# Mutating a minibinder against a DUF2529 protein

The target is a DUF2529 domain-containing protein from Bacillaceae, and the sequence shown may be just one domain of it. Its binding site is mostly helical, with small contributions from loops and a strand, and mixes charged side chains with hydrophobic ones.

Target sequence: MSKIFTTQLIGRLQKISEQELDIEDAARLLAQALVGEGSIYIFGENDLRSVFLEAKYGQEPLQRVQEWTGDTFEQLSTADRVLIFSRNIANEQVVVLAKKLRSLQVPFVVVGSISVKDVNPVENLADVCINLHIDTGLVPDERGGRTMYPHAIAALYVYHSLKFRIDEIMEDYAFGS

The binder has 78 residues and meets the site with its first and third helices.

Starting sequence: MSEEERARKRAAAKRFERFVEEWRRLIRDHPKLSPEDRERLDEIYERAKDDGLTLEERFALFRQLLQVKRDLRRAIAA

Backbone model:
Amino acid sequence: MSKIFTTQLIGRLQKISEQELDIEDAARLLAQALVGEGSIYIFGENDLRSVFLEAKYGQEPLQRVQEWTGDTFEQLSTADRVLIFSRNIANEQVVVLAKKLRSLQVPFVVVGSISVKDVNPVENLADVCINLHIDTGLVPDERGGRTMYPHAIAALYVYHSLKFRIDEIMEDYAFGS
Amino acid sequence: MSEEERARKRAAAKRFERFVEEWRRLIRDHPKLSPEDRERLDEIYERAKDDGLTLEERFALFRQLLQVKRDLRRAIAA
Repeated sequence: MSKIFTTQLIGRLQKISEQELDIEDAARLLAQALVGEGSIYIFGENDLRSVFLEAKYGQEPLQRVQEWTGDTFEQLSTADRVLIFSRNIANEQVVVLAKKLRSLQVPFVVVGSISVKDVNPVENLADVCINLHIDTGLVPDERGGRTMYPHAIAALYVYHSLKFRIDEIMEDYAFGS
Repeated sequence: MSEEERARKRAAAKRFERFVEEWRRLIRDHPKLSPEDRERLDEIYERAKDDGLTLEERFALFRQLLQVKRDLRRAIAA
């Protein structure tokens, strides 16, 4: 295994983990569906659909999780929460989804990369944004470019971070309800 | 209620209080935060100190905090 890729990936996961307040914001937002009558809908761009698979079919499934393909809105209610994974927060599809979810008053989280030099187009639409910090390939290639774009690994790391906090929140209040 | 359950409730309450306190620390003195939302943020924090709040009451405070943050983001973008 390339030590360069491993070192760079660890560094990106550490940057992700430093967003503690945003991760807790997102976990508390998502937990509201589980306490109420709603479901947690997960949208994943392309290969990021793997997050839904982990959430639904993994070793420790997330309760009341549904896959959302982003093309049907009539099943969503204000009791639901949406979790969006994309390689780039600023892509056109994410912006379209964010505007629609806001107009329907469905709270949502956006997870994806955005360059520090770019304006985040959904910052005022999403309830929480979490940056994956993968805006370029992690390793130099032979031609002066970049390679290795592990967005799916980073997205799953965020998912597990959220799952841990959601479970902790639900357990903390189960004894007091 | 067992002593273990009581301790867990206190820990959960402290975790929520600290979470609200950290957000208050980050945004309370922002120049774009309206005086009304600054006062609301202070009230949310005072309410968050009550370790007897139910889960539903904490979620209500969390929703109010989200609205304050949304208002601030809108003001910054303007």

All structures here are computed rather than measured, as is every verdict on whether binding strengthens, weakens or holds. Each mutant is made from and compared with the working design, the best so far, which at first is the starting sequence.

## Lys69→Tyr

Q: Lys69, on the binder's third helix, forms a salt bridge with target Asp25. What happens when it becomes tyrosine?

A: Predicted affinity falls sharply, and the mutation is dropped. No reliable bound structure emerges. Tyrosine is bulky and neutral, so the lost charge pair is a likely cause.

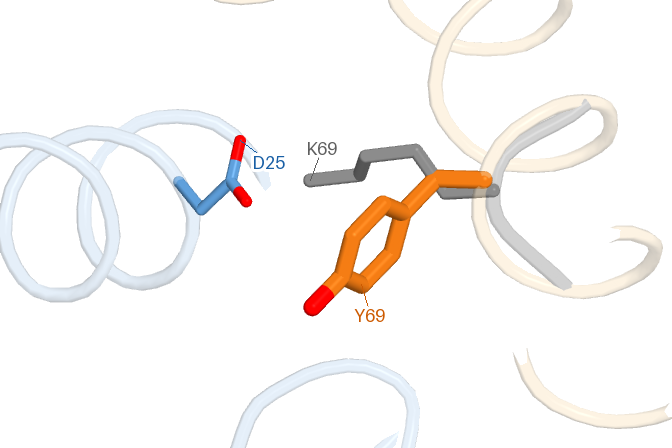
Lys69→Tyr laid onto the working design's pose, with the old side chain in gray, the new one in orange and target Asp25 in blue. These views use one predicted model apiece and draw its polar contacts as dashes; some don't hold up in repeat predictions, and the text doesn't count them.

## Lys69→Ser

Q: How does a small polar serine fare in place of the lysine that pairs with target Asp25?

A: The predicted effect is strongly negative, so Lys69 stays. The mutant cannot be placed on the target with confidence. Serine can form hydrogen bonds, but it is uncharged and probably too short to reach the aspartate.

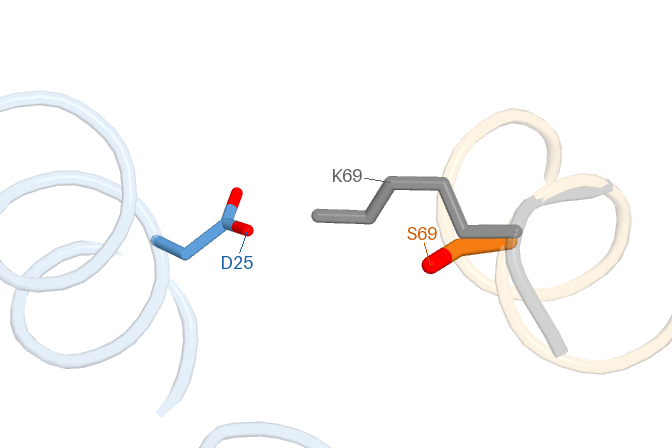
Lys69→Ser overlaid on the working design's pose, beside target Asp25.

## Arg15→Gly and Phe16→Trp

Q: On the first helix, Arg15 forms salt bridges with target Glu168 and Asp172, close to the target's like-charged Arg165. Binder Phe16 only grazes target Arg28. What if they become glycine and tryptophan?

A: Predicted affinity falls a long way, and neither mutation is kept. The bound arrangement is uncertain. Glycine cannot form salt bridges and tends to destabilize helices, though the larger tryptophan may share the blame.

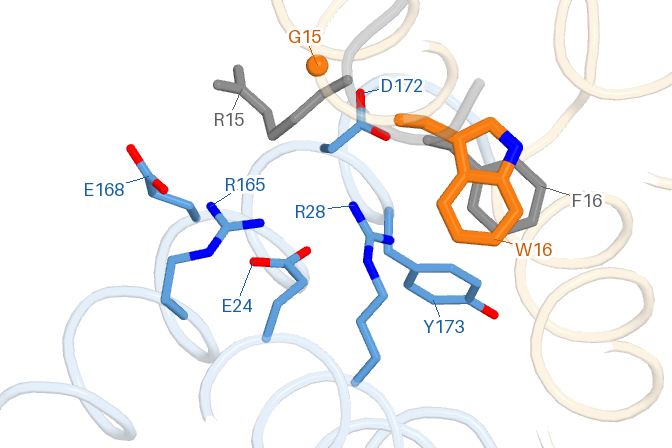
Arg15→Gly and Phe16→Trp, with target residues including Arg28, Arg165, Glu168 and Asp172.

## Lys69→Asn

Q: Asparagine offers an amide where Lys69 offers a positive charge to target Asp25. What does that exchange do?

A: It has a large negative predicted effect and is set aside. There is no dependable complex to inspect, but a short, neutral hydrogen-bond donor seems a poor substitute for lysine's reach and charge.

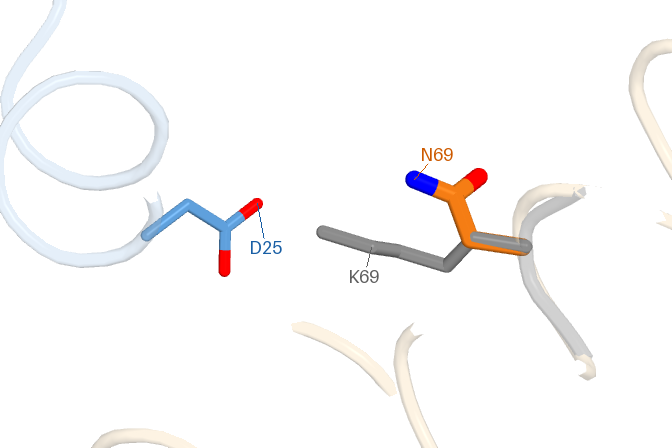
Lys69→Asn superimposed on the working design's pose, with target Asp25.

## Phe59→Gln and Leu66→Trp

Q: On the third helix, Phe59 rests against target Gln32 and Val35, while Leu66 just brushes target Leu29. What follows from glutamine at 59 and tryptophan at 66?

A: Predicted affinity falls steeply, leaving the working design as it was. The mutant finds no convincing position on the target. Losing the aromatic packing at 59 or crowding the interface at 66 could each explain this.

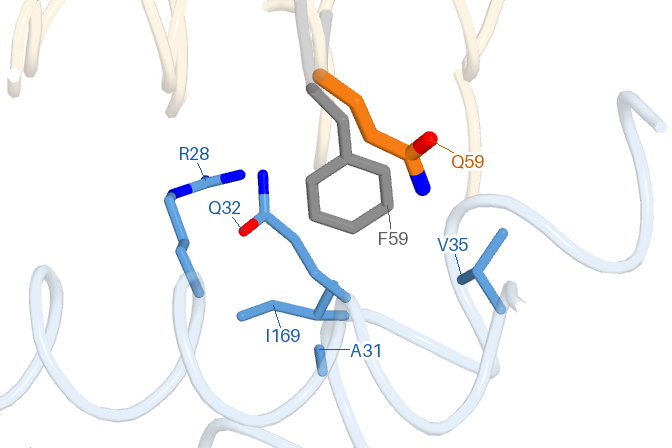
Phe59→Gln laid onto the working design's pose, among target Arg28, Ala31, Gln32, Val35 and Ile169.

## Phe19→Trp

Q: Phe19, on the first helix, lies against target Leu21, Glu24, Asp25 and Arg28. How does a larger aromatic side chain do here?

A: Predicted affinity falls, so Phe19 remains. Tryptophan still touches Glu24 and Asp25 and adds a hydrogen bond to Asp25, but loses Leu21 and Arg28. The new bond apparently does not make up for the fit of the smaller ring.

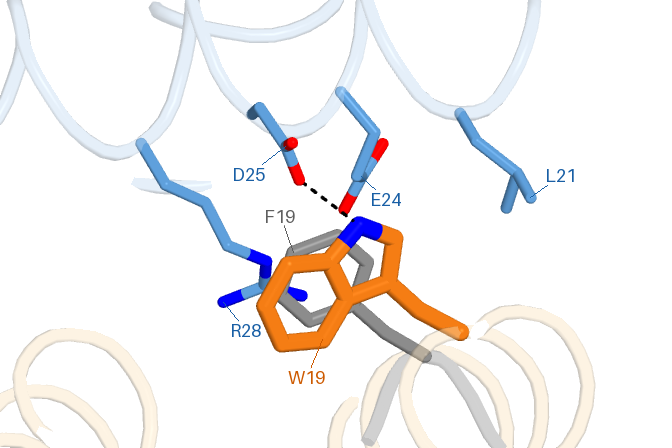
Phe19→Trp with target Leu21, Glu24, Asp25 and Arg28.

## Phe62→Lys

Q: From the third helix, Phe62 covers target Asp25, Arg28, Leu29 and Gln32. What does lysine do in its place?

A: The predicted effect is severely negative, and the mutation is discarded. No trustworthy bound model results. Lysine might pair with Asp25, but it lacks a flat ring to lay against this patch and may be repelled by Arg28.

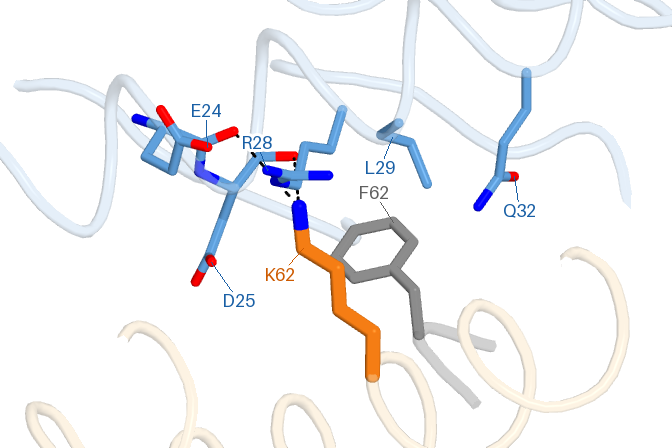
Phe62→Lys with target Glu24, Asp25, Arg28, Leu29 and Gln32.

## Glu22→Pro

Q: Glu22, on the first helix, leans on target Leu21. What comes of making it proline?

A: Predicted affinity is about unchanged, and the working design keeps Glu22. Proline makes no consistent target contact, and the binder shifts. Its Glu5 and Arg8 leave target Phe175, and its Ala12 leaves target Asp172. Meanwhile, binder Arg15 meets target Tyr173, and binder Arg63 touches target Pro107 and forms a salt bridge with target Asp127. These gains may offset the losses.

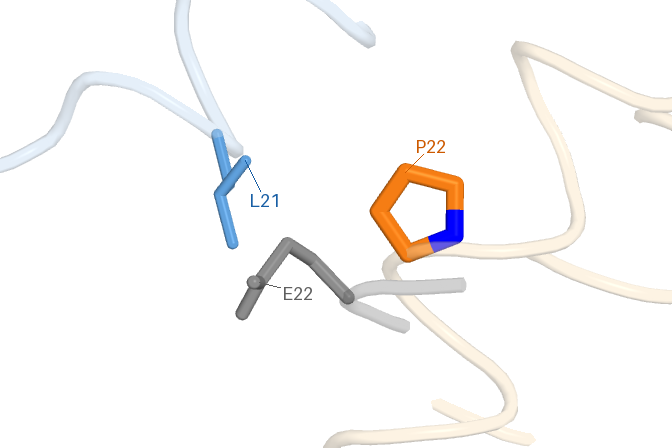
Glu22→Pro beside target Leu21.

## Glu22→Met and Trp23→Val

Q: Binder Glu22 and Trp23 both contact target Leu21, and Trp23 also touches and hydrogen-bonds to target Asp25. What if they become methionine and valine?

A: There is a large fall in predicted affinity, and both mutations are left behind. How this mutant would sit is unclear. Since position 22 tolerates proline, suspicion rests on valine, which has neither tryptophan's broad ring nor its hydrogen-bond donor, but neither mutation is tested alone.

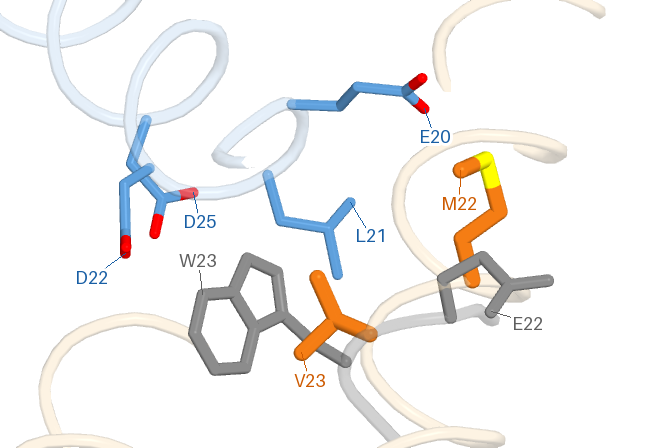
Glu22→Met and Trp23→Val with target Glu20, Leu21, Asp22 and Asp25.

## Arg63→Trp

Q: Arg63, on the third helix, lies against target Gln32. How does tryptophan fare there?

A: Predicted affinity rises sharply, and this mutant becomes the working design. Trp63 hydrogen-bonds to Gln32 and rests on target Pro107. Aromatic rings often pack well against proline, so the gain probably comes from burying more nonpolar surface while still offering a polar group.

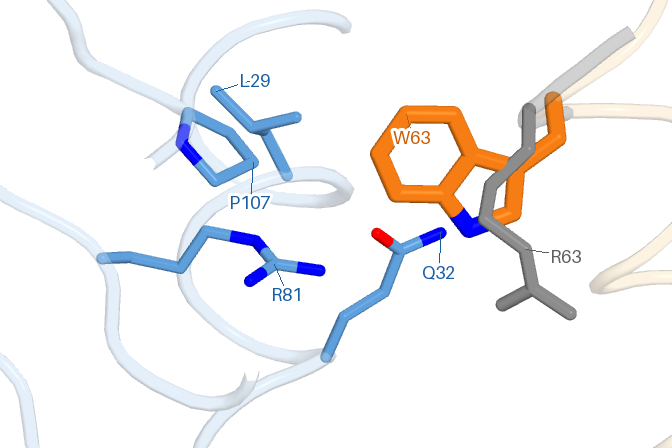
Arg63→Trp with target Leu29, Gln32, Arg81 and Pro107.

## Lys69→Glu

Q: With Trp63 in place, what happens if binder Lys69, the salt-bridge partner of target Asp25, becomes glutamate?

A: Predicted affinity falls heavily, and lysine is retained. The modelled complex is unreliable, but glutamate would presumably repel Asp25. Tyrosine, serine and asparagine also do badly, so the missing positive charge is the simplest shared explanation.

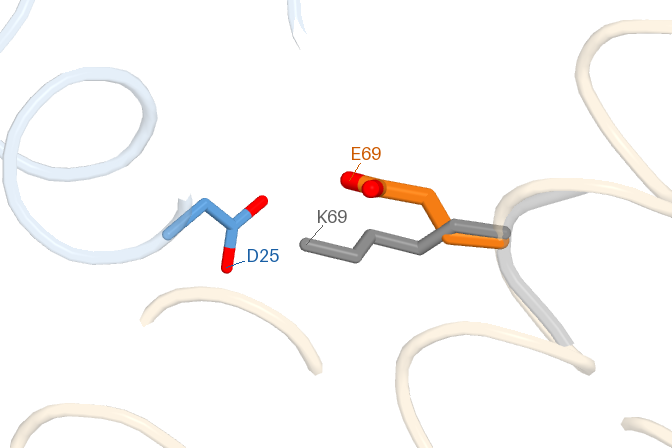
Lys69→Glu overlaid on the working design's pose, next to target Asp25.

## Lys9→Arg and Leu55→Met

Q: In the working design, Lys9 on the first helix only skims target Phe175, and Leu55 on the third touches target Tyr173. What do arginine at 9 and methionine at 55 bring?

A: The predicted effect is positive, and both join the working design. Arg9 hydrogen-bonds to the backbone of Phe175, while Met55 spreads across target Asp172, Tyr173 and Gly176. Longer side chains may reach this end of the target helix more easily, though their contributions cannot be separated.

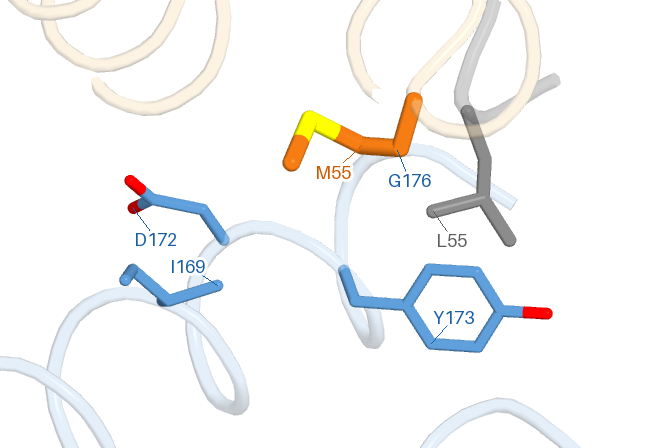
Leu55→Met with target Ile169, Asp172, Tyr173 and Gly176.

## Met55→Val and Arg73→Tyr

Q: Binder Met55 contacts target Asp172, Tyr173 and Gly176. Further along the third helix, Arg73 packs and forms a salt bridge with target Glu123, and hydrogen-bonds to the target backbone at Glu123 and Ala126. What if they become valine and tyrosine?

A: Predicted affinity falls greatly, so Met55 and Arg73 stay. Valine keeps methionine's partners, whereas tyrosine touches Glu123 without the salt bridge or hydrogen bonds. Elsewhere, binder Arg15 loses its packing with target Glu168 and its salt bridge to Asp172, while binder Phe62 gains contact with target Gln32. The lost polar links are a plausible cause, although valine's poor fit to helices may contribute.

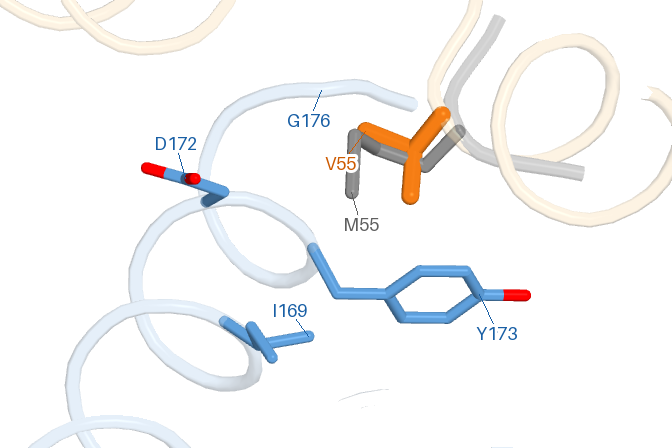
Met55→Val with target Ile169, Asp172, Tyr173 and Gly176.

## Phe62→His

Q: Binder Phe62 now sits against target Asp25, Arg28 and Leu29. What is the effect of histidine?

A: Predicted affinity rises, and His62 is carried forward. It gives up Leu29 but stays against Asp25 and Arg28 and adds a hydrogen bond to Asp25, which binder Leu66 now touches too. Unlike lysine, histidine preserves a flat ring while supplying a donor, a combination that seems to suit this partly polar patch.

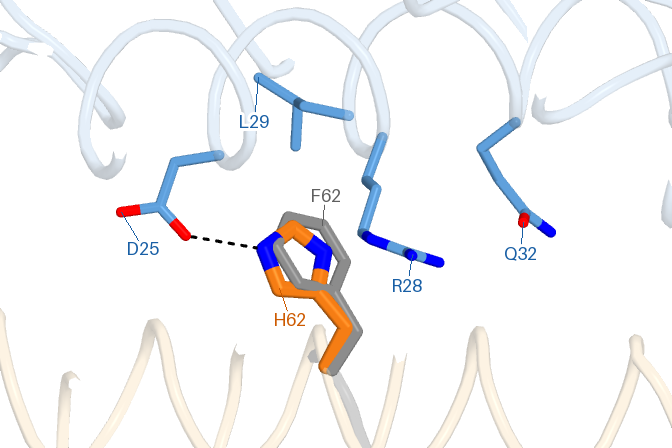
Phe62→His with target Asp25, Arg28, Leu29 and Gln32.

## Glu56→Leu and Phe59→Asn

Q: On the third helix, Glu56 touches and hydrogen-bonds to target Tyr173, and Phe59 nestles among target Ala31, Gln32, Val35 and Ile169. How do leucine at 56 and asparagine at 59 compare?

A: The predicted effect is negative, and neither is adopted. Leu56 makes only glancing contact with Val35 and Tyr173. Asn59 hydrogen-bonds to Tyr173 but loses the ring's packing, and binder Leu66 parts from target Asp25. Both mutants that put an amide at 59 do worse, suggesting a need for hydrophobic bulk, though each carries a second mutation.

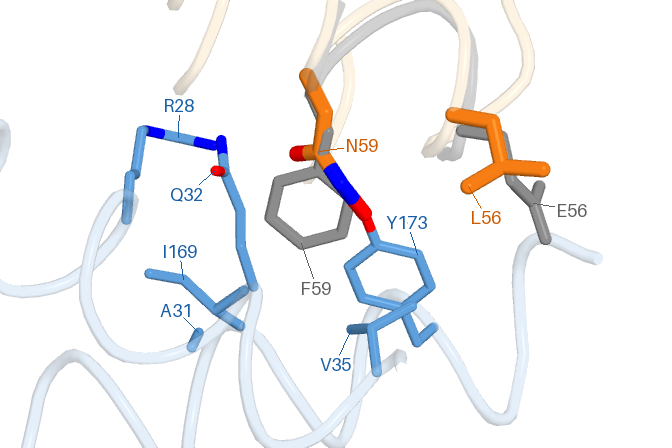
Glu56→Leu and Phe59→Asn, with target residues including Ala31, Gln32, Val35, Ile169 and Tyr173.

## What this target wants

The best design overall carries Lys9→Arg, Leu55→Met, Phe62→His and Arg63→Trp. Its predicted affinity is far above that of the start, and its interface is modelled with confidence.

Final sequence: MSEEERARRRAAAKRFERFVEEWRRLIRDHPKLSPEDRERLDEIYERAKDDGLTMEERFALHWQLLQVKRDLRRAIAA

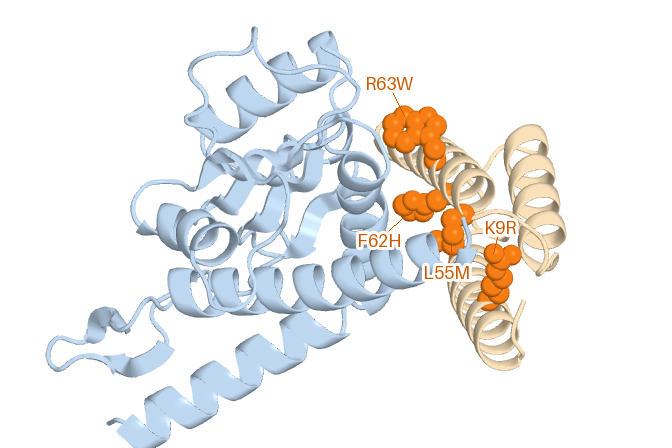
The whole final complex, with the target in pale blue, the binder in pale orange and side chains that differ from the start as orange spheres.

The predictions favor surrounding target Asp25 with a positive charge at binder position 69, hydrogen-bonding rings at 23 and 62, and phenylalanine at 19. They strongly favor tryptophan at 63, which in the final model lies against target Leu29 and Pro107.

Evidence from paired mutations is less direct. It supports binder Phe59 on the hydrophobic patch around target Val35, and binder Arg9 and Met55 near the target's C-terminal end. It also supports arginine at 15, facing target Glu168 and Asp172, and at 73, facing the target backbone at Glu123 and Ala126.

The predictions disfavor neutral or acidic replacements for binder Lys69, lysine at 62, and changes that gain a hydrogen bond at the cost of a ring's packing, as seen at 19 and probably at 59.